Engineer: This site mixes exposed aromatic and aliphatic side chains with charged and polar ones, so a binder must cover greasy surface without stranding groups that prefer water. The target is an N-acetyltransferase domain-containing protein from Enterobacterales.

Its sequence is: MCSDSTVMLYRTTMSLSFFKLEPRHLKEIYEIRFSVTENRLHAHQIHYLQREQALEDICQGGGWICQVGDDYAGYGLGIYAPEPLIGGLFVKPEYQKQGIGTHLLNAIVQWFSDRGAETIMLTTDPGSNAEGFYQANGWVAEGSDAFGQRVMRKRLPRG

The starting antibody Fv is: VH: EVQLVQSGAEVKKPGSSVKVSCKASGGTFSDSPISWVRQAPGQGLEWMGGIIVFSEFTNYAQKFQGRVTITADESTSTAYMELSSLRSEDTAVYYCARGDGEAFTFTALSWGQGTLVTVSS VL: NFMLTQPHSVSESPGKTVTISCTRSSGNIGNYDVYWYQQRPGSAPTTVIYRNDKRPSGVPDRFSGSIDSSSNSASLTISGLKTEDEADYYCQSSDNSRAIAVFGGGTKLTVL

Backbone model:
Amino acid sequence: MCSDSTVMLYRTTMSLSFFKLEPRHLKEIYEIRFSVTENRLHAHQIHYLQREQALEDICQGGGWICQVGDDYAGYGLGIYAPEPLIGGLFVKPEYQKQGIGTHLLNAIVQWFSDRGAETIMLTTDPGSNAEGFYQANGWVAEGSDAFGQRVMRKRLPRG
Amino acid sequence: EVQLVQSGAEVKKPGSSVKVSCKASGGTFSDSPISWVRQAPGQGLEWMGGIIVFSEFTNYAQKFQGRVTITADESTSTAYMELSSLRSEDTAVYYCARGDGEAFTFTALSWGQGTLVTVSS
Amino acid sequence: NFMLTQPHSVSESPGKTVTISCTRSSGNIGNYDVYWYQQRPGSAPTTVIYRNDKRPSGVPDRFSGSIDSSSNSASLTISGLKTEDEADYYCQSSDNSRAIAVFGGGTKLTVL
């Protein structure tokens, strides 16, 4: 009962499909995560990759994965920790800059909006390409955390 | 307590392949990383690669990329390492090792007994 | 990638204390766990220290591990040296961004 798959509308010249994350995607999310070497895995983040935590987050969170042909191009995951958080958003280098990251981000934001969230936060490495990506998507930098990562927030419209 | 038992010694010709097995008993097989480590005669330990069994995620040292394949079979609690295009410098003892359950940290808490692979004509 | 540098050999008398160092070339060693392995001649390695400073069941408490962030190094300390401690010792650490592991070159401990 921890998942339903949804195929989103195909919208590019490539064969792109978006599915709700399910436990069966576990191998693919790790492959995607470790393909993005500029986003370092910090020691305080290792627990999010443990089997039990990852499966819980897939089942209870708002996550999506993008398939291109027989390959998986990217994924994103929204979780509560305890506040709304983008827990991860990664696109394989060969598939970047094709709107996949924006699509995944929008799906997570909508998932939180449907659940009444007023703000969503994330952390990212300062000055990274990821920081620029979030700024372009309406996220606002709000200082740094104890580990030196940039804290960013997006406020959601009240509905 | 986890025990790792490897397949027996092998003698191979250059250009062939070898597949070494590593059967685990005790503990939960899928929860811990399995690494493969080799040691050429008189040399130190060299990490070849590893697998996170529950996700089937694998990663390999750059030196072995393209020649090594690591797999696991949960039903038999067995990991495998296959090394292809063998050369004489691949003569070594090959060890499997099991970590202590922290994913993506390829470490060793338990070690197999080692499998000698000799590559000669 | 990073490297782990160990001394090639160390020696000390029975009953004394020896410390084997393991210096990481890049990245803060305190952000990654360090493991220590003992390998007696003709035998498979065994783990004597895991997660920087913890001992597996059966490893004597005269083996201890530590981290020094200022020198970016780990240390294995063996007190009350015994002749059976004569072995090769390897450190290992990781690069979590790439999900890889690296061994130090090994240190031969001679107990004289």
């Amino acid at each position: 009962m921890c998942s339903d798959s949804t195929v989103m509308l195909y919208r590019t010249t490539m064969s792109l499909s978006f599915f709700k994350l399910e436990p069966r995607h576990l191998k693919e999310i790790y492959e995607i995560r470790f393909s993005v070497t500029e986003n370092r895995l910090h020691a305080h983040q290792i627990h999010y990759l443990q089997r039990e935590q990852a499966l819980e987050d897939i089942c209870q969170g708002g996550g999506w994965i993008c398939q291109v042909g027989d390959d998986y191009a990217g994924y994103g995951l929204g979780i509560y920790a305890p506040e709304p958080l983008i827990g991860g958003l990664f696109v394989k280098p060969e598939y970047q800059k094709q709107g996949i990251g924006t699509h995944l981000l929008n799906a997570i934001v909508q998932w939180f909006s449907d659940r009444g969230a007023e703000t969503i936060m994330l952390t990212t490495d300062p000055g990274s390409n990821a920081e620029g990506f979030y700024q372009a998507n309406g996220w606002v930098a709000e200082g740094s955390d104890a580990f030196g990562q940039r804290v960013m927030r997006k406020r959601l419209p009240r509905g | 307590e986890v025990q790792l038992v490897q397949s027996g010694a092998e003698v191979k010709k250059p250009g062939s392949s070898v597949k070494v097995s590593c059967k685990a008993s005790g503990g939960t097989f899928s929860d811990s990383p399995i690494s493969w480590v080799r040691q050429a005669p008189g040399q130190g330990l060299e990490w070849m690669g590893g697998i996170i069994v529950f996700s089937e995620f694998t990663n390999y040292a750059q030196k072995f990329q393209g020649r090594v394949t690591i797999t696991a079979d949960e039903s038999t609690s067995t990991a495998y390492m296959e090394l292809s295009s063998l050369r004489s410098e691949d003569t070594a003892v090959y060890y499997c090792a099991r970590g202590d359950g922290e994913a993506f940290t390829f470490t060793a808490l338990s070690w197999g007994q080692g499998t000698l692979v000799t590559v000669s004509s | 990638n990073f490297m782990l540098t160990q001394p090639h050999s160390v020696s000390e008398s029975p009953g004394k204390t020896v410390t084997i160092s393991c210096t990481r070339s890049s990245g803060n060693i305190g952000n990654y766990d360090v493991y220590w392995y003992q390998q007696r001649p003709g035998s498979a390695p065994t783990t004597v220290i895991y997660r920087n400073d913890k001992r597996p069941s059966g490893v004597p408490d005269r083996f201890s591990g530590s981290i020094d962030s200022s020198s970016n190094s780990a240390s294995l300390t063996i007190s009350g040296l015994k002749t059976e401690d004569e072995a090769d010792y390897y450190c290992q650490s990781s690069d979590n961004s790439r999900a890889i592991a690296v061994f130090g070159g090994g240190t031969k401990l001679t107990v004289l």

Analyst: Every structure and change in binding here is computed rather than measured. H: and L: mark the antibody's heavy and light chains, target residues have no prefix, and numbering is sequential along each chain.

Engineer: The first round is H:S55->Q, in CDR-H2, where serine rests against Y30. Is the variant a weaker or stronger partner?

Analyst: Much weaker, by prediction, so the starting design remains the current lead. No reliable binding arrangement emerges; glutamine may be too long to fit beside Y30.

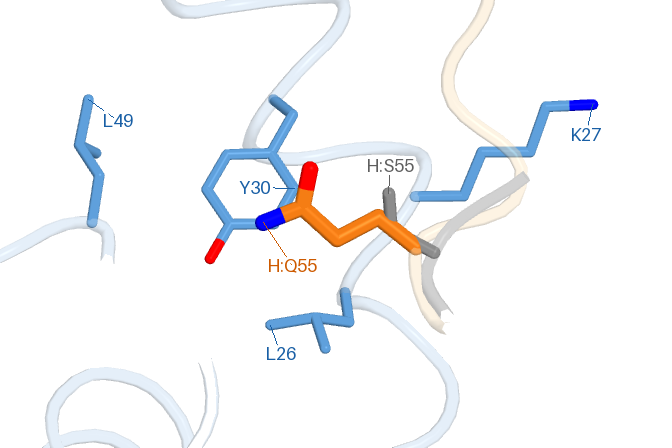
H:S55->Q is overlaid on the earlier pose, with the old side chain gray, the new one orange, and target residues L26, K27, Y30 and L49 blue. These views use one predicted model apiece and draw its polar contacts as dashes; some don't hold up in repeat predictions, and the text doesn't count them.

Engineer: H:D31 in CDR-H1 forms a salt bridge with R51, and H:E56 in CDR-H2 touches K27. True or false: H:D31->Y with H:E56->Q would boost affinity.

Analyst: False; predicted affinity falls, and neither is kept. The pose is uncertain. Both edits remove a negative charge near a positive one, so either could be responsible.

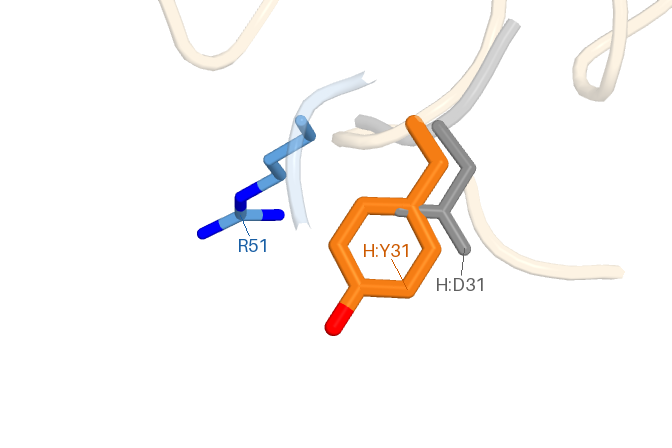
H:D31->Y is overlaid on the earlier pose beside R51.

Engineer: H:F104 in CDR-H3 sits against Y30, F34 and L49. Is H:F104->D worse at binding than the current lead?

Analyst: Yes, it is predicted to be far worse and is dropped. Its contacts are unresolved, but putting a carboxylate into that hydrophobic cluster probably costs both packing and hydration.

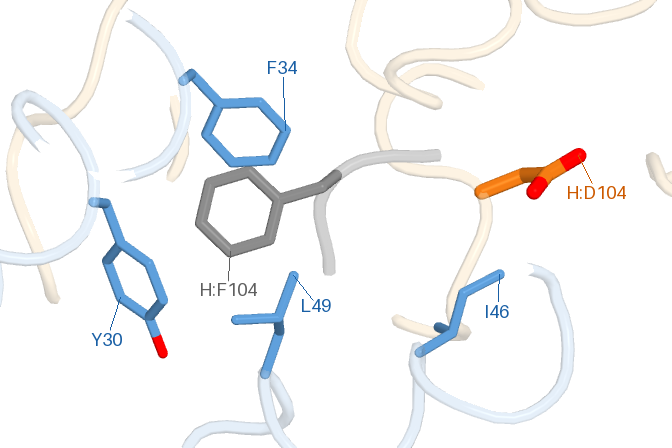
H:F104->D is overlaid on the earlier pose among Y30, F34, I46 and L49.

Engineer: H:S30 in CDR-H1 grazes R51, and H:E102 in CDR-H3 leans on I46. Do H:S30->T and H:E102->F make a weaker or stronger partner?

Analyst: Much weaker, the predictions suggest, so both go. Phenylalanine could suit isoleucine in principle, but without a dependable pose, contacts cannot explain the loss.

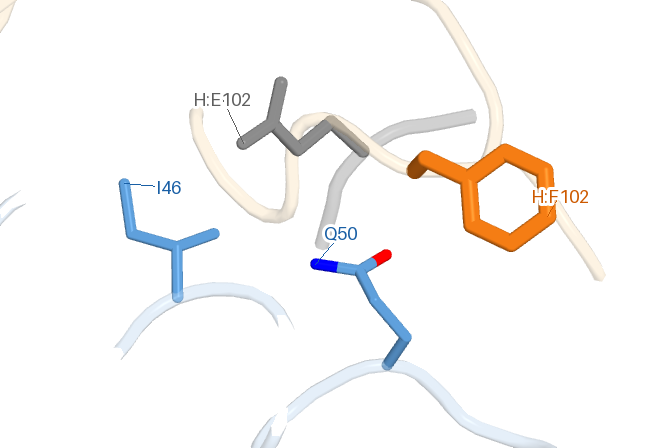
H:E102->F is overlaid on the earlier pose near I46 and Q50.

Engineer: H:F104->W enlarges the ring touching Y30, F34 and L49, while L:N96->Y replaces a CDR-L3 contact with L41. True or false: the pair would raise affinity.

Analyst: False; computed affinity drops sharply, and the current lead stands. The variant has no settled placement. Either larger side chain might crowd the interface.

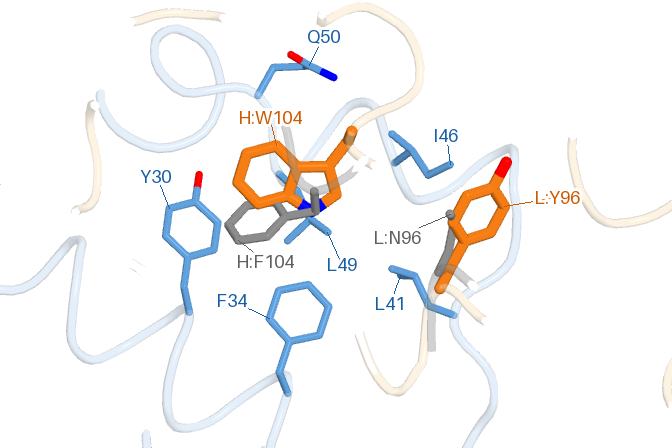
H:F104->W and L:N96->Y appear with Y30, F34, L41 and L49.

Engineer: H:S55 touches Y30, while H:A103 in CDR-H3 touches Q50 and hydrogen-bonds to it through the backbone. Is H:S55->Y with H:A103->V worse than the current lead?

Analyst: Yes, far worse as modelled, so neither stays. No clear pose emerges. Tyrosine may be too bulky, or branched valine may strain the loop.

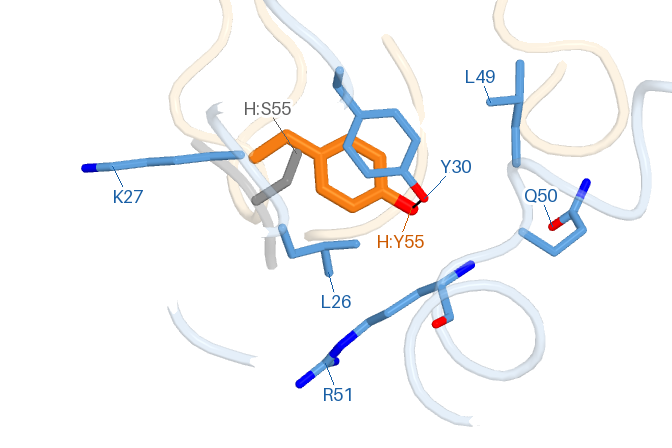
H:S55->Y appears with neighbors including L26, K27 and Y30.

Engineer: H:E56 meets K27, and H:F57 in CDR-H2 lies across Y30, E31 and F34. Is a variant with H:E56->Q and H:F57->M weaker or stronger?

Analyst: It is expected to be much weaker and is discarded. Its placement is uncertain. Flexible methionine may substitute poorly for a flat ring, though the lost charge could also matter.

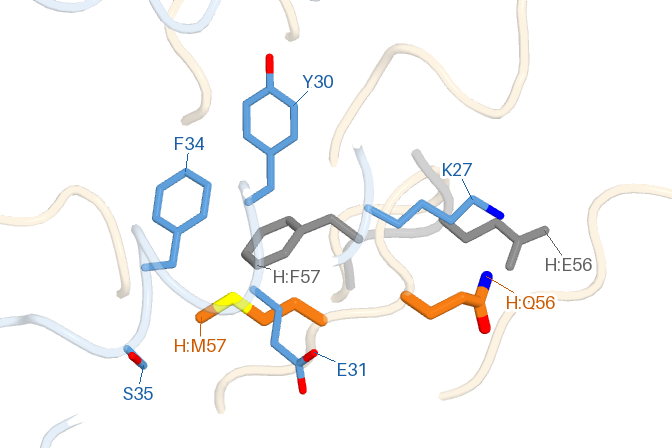
H:F57->M and H:E56->Q appear with K27, Y30, E31 and F34.

Engineer: True or false: H:F57->D alone, replacing that same ring on Y30, E31 and F34, would boost affinity.

Analyst: False; predicted affinity falls steeply, so phenylalanine stays. There is no trustworthy pose, but aspartate plausibly loses aromatic packing and repels E31.

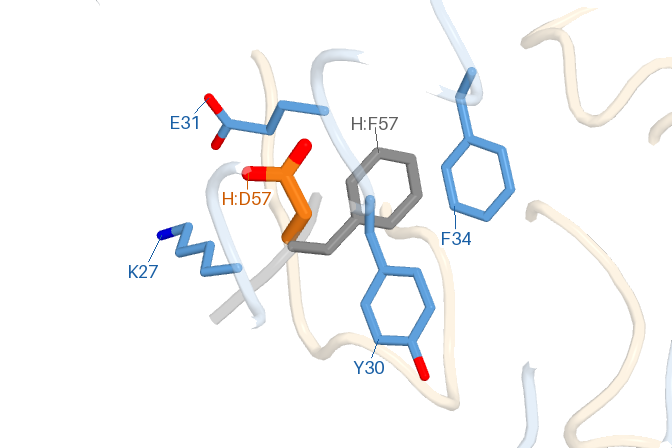
H:F57->D appears with K27, Y30, E31 and F34.

Engineer: H:T107 in CDR-H3 has no consistent contact with the target. Is H:T107->S worse at binding than the current lead?

Analyst: No, it is predicted to be far better and becomes the current lead. Serine makes no lasting contact either, but the backbones of H:G101 and H:E102 now hydrogen-bond to Q50, and L:N31 hydrogen-bonds to R40. The bond from H:A103 to Q50 and the contact from H:E56 to K27 disappear. Removing a methyl group may let the loop settle more favorably.

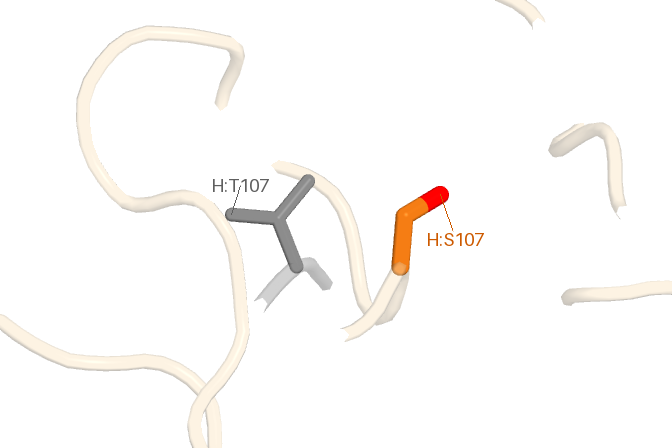
H:T107->S appears with no target residue close enough to draw.

Engineer: H:F57 still covers Y30, E31 and F34. Does H:F57->V make a weaker or stronger partner?

Analyst: Much weaker in the predictions, and it is dropped. Valine keeps Y30 and E31 but misses F34. Neighboring contacts rearrange, with H:I52 reaching F34, which apparently cannot replace the ring's coverage.

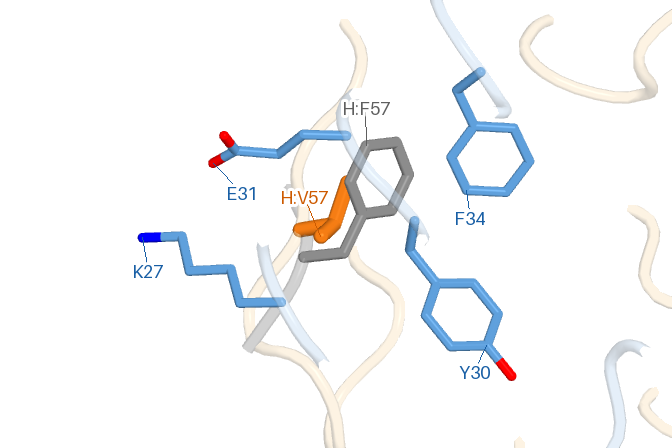
H:F57->V appears with K27, Y30, E31 and F34.

Engineer: H:F54 in CDR-H2 nestles against L26, Y30 and R51, and L:S97 in CDR-L3 hydrogen-bonds to the L41 backbone. True or false: H:F54->K with L:S97->W would raise affinity.

Analyst: False; modelled affinity plunges, and both are rejected. The geometry is unresolved. Lysine might repel R51, and tryptophan removes a small hydrogen-bonding side chain.

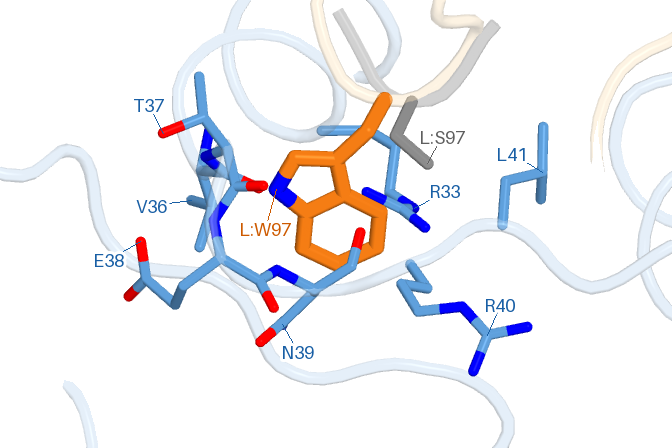
L:S97->W is overlaid on the earlier pose near T37, N39, R40 and L41.

Engineer: H:S55 now touches L26 and Y30, while H:E56 only brushes K27. Is H:S55->L with H:E56->R worse than the current lead?

Analyst: Yes, far worse by prediction, so neither is kept. With no reliable pose, crowding at H:55 and repulsion from K27 are only possibilities.

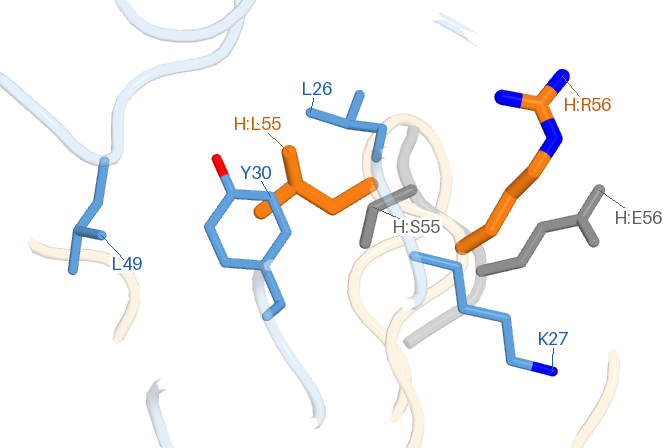
H:S55->L and H:E56->R are overlaid on the earlier pose near L26, K27 and Y30.

Engineer: L:A99 in CDR-L3 touches F34. Is L:A99->L a weaker or stronger partner?

Analyst: Stronger, as computed, and it becomes the current lead. Leucine still meets F34, and its larger nonpolar surface probably covers more of the ring.

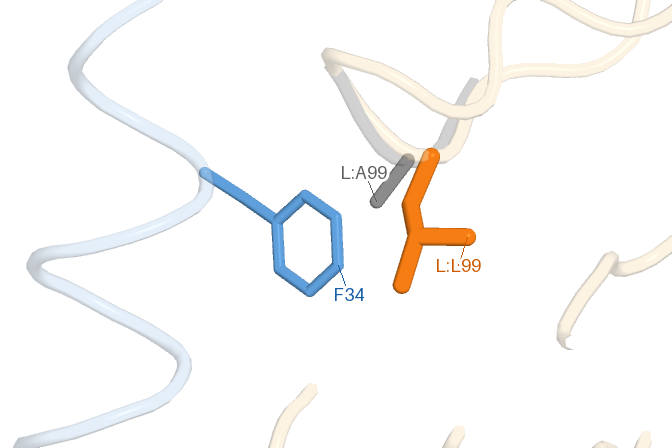
L:A99->L appears beside F34.

Engineer: H:P33 in CDR-H1 has no persistent target contact, and H:A103 now just skims I46. True or false: H:P33->L with H:A103->M would boost affinity.

Analyst: True, predicted affinity rises, and both join the current lead. Neither residue gains a contact, though H:I52 now reaches Y30. The benefit may come from loop adjustment, and it cannot be assigned to either edit.

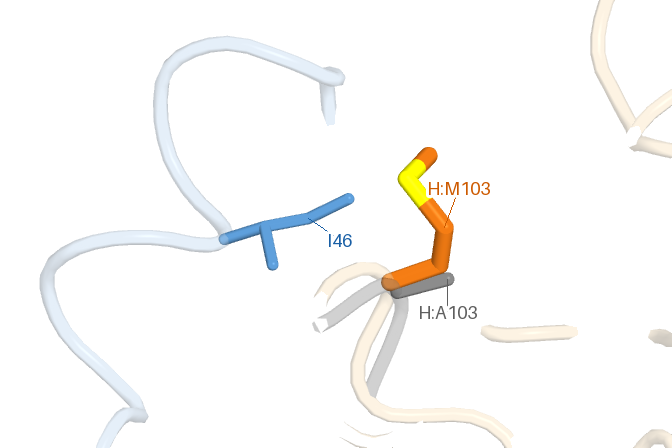
H:A103->M appears beside I46.

Engineer: H:F54 still meets L26, Y30 and R51. Is H:F54->I worse at binding than the current lead?

Analyst: Yes, it is expected to be far worse and is dropped. The pose shifts, taking isoleucine to I46, L49 and Q50 and breaking the salt bridge between H:D31 and R51. The ring seems to hold the antibody in register.

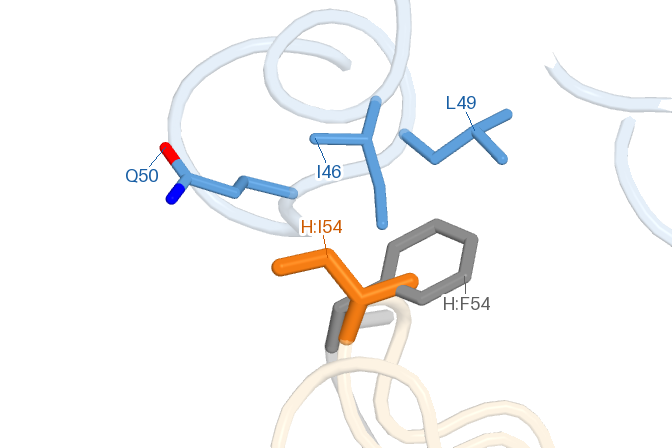
H:F54->I appears near I46, L49 and Q50, with the old binder overlaid on the new pose.

Engineer: H:F54->L replaces that same ring, and L:R98->Y changes a CDR-L3 residue resting on T37. Is the pair weaker or stronger?

Analyst: Much weaker as modelled, leaving the current lead unchanged. No convincing pose emerges. Leucine may lack the flat shape needed, though the light-chain edit could contribute.

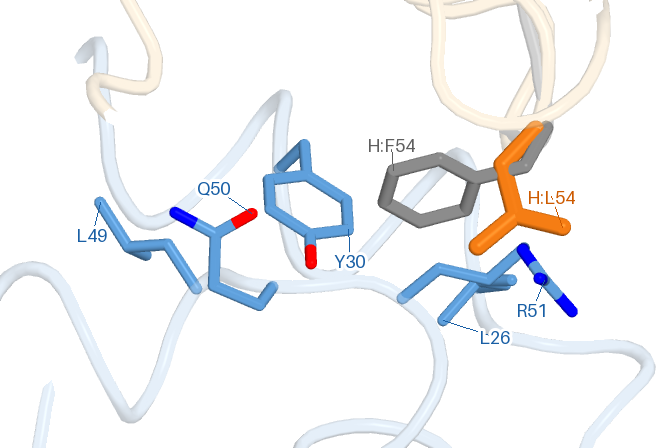
H:F54->L is overlaid on the earlier pose near L26, Y30 and R51.

Engineer: H:F57 spans Y30, E31 and F34, while L:N96 touches L41 and hydrogen-bonds to its backbone. True or false: H:F57->W with L:N96->F would raise affinity.

Analyst: False; predicted affinity declines, and neither stays. Tryptophan keeps E31 and F34 but loses Y30. L:F96 touches L41 and I46 without the hydrogen bond, and L:S97 leaves T37. The added nonpolar surface apparently does not repay those losses.

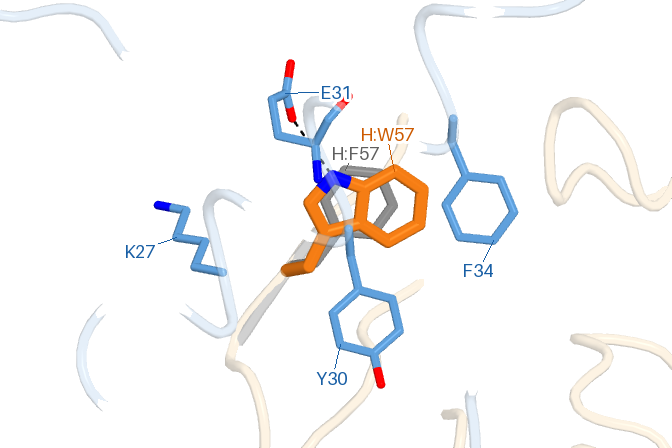
H:F57->W appears with K27, Y30, E31 and F34.

Engineer: Which design is best overall?

Analyst: The one carrying H:T107->S, L:A99->L, H:P33->L and H:A103->M. It is predicted to bind far better than the start, with a confidently modelled interface.

Its sequence is: VH: EVQLVQSGAEVKKPGSSVKVSCKASGGTFSDSLISWVRQAPGQGLEWMGGIIVFSEFTNYAQKFQGRVTITADESTSTAYMELSSLRSEDTAVYYCARGDGEMFTFSALSWGQGTLVTVSS VL: NFMLTQPHSVSESPGKTVTISCTRSSGNIGNYDVYWYQQRPGSAPTTVIYRNDKRPSGVPDRFSGSIDSSSNSASLTISGLKTEDEADYYCQSSDNSRLIAVFGGGTKLTVL

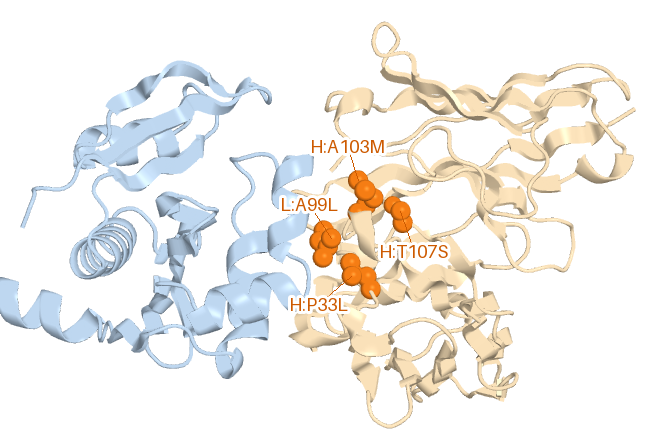
The final complex shows the target in pale blue and the binder in pale orange, with side chains that differ from the start as orange spheres.

Engineer: What does this target want from a binder?

Analyst: The predictions favor phenylalanines at H:54, H:57 and H:104 around the helical patch at Y30 and F34, with leucine at L:99 also covering F34 and a small serine at H:55. Around that core, they favor polar partners: H:D31 for R51, the CDR-H3 backbone for Q50, and L:N96 for the L41 backbone. Serine at H:107 and the combination of H:L33 and H:M103 seem to help indirectly.

They disfavor charged or aliphatic replacements for the core rings and extra bulk at H:55. Tryptophan in the core and new aromatics at the polar rim also fare poorly, though that evidence comes only from paired edits.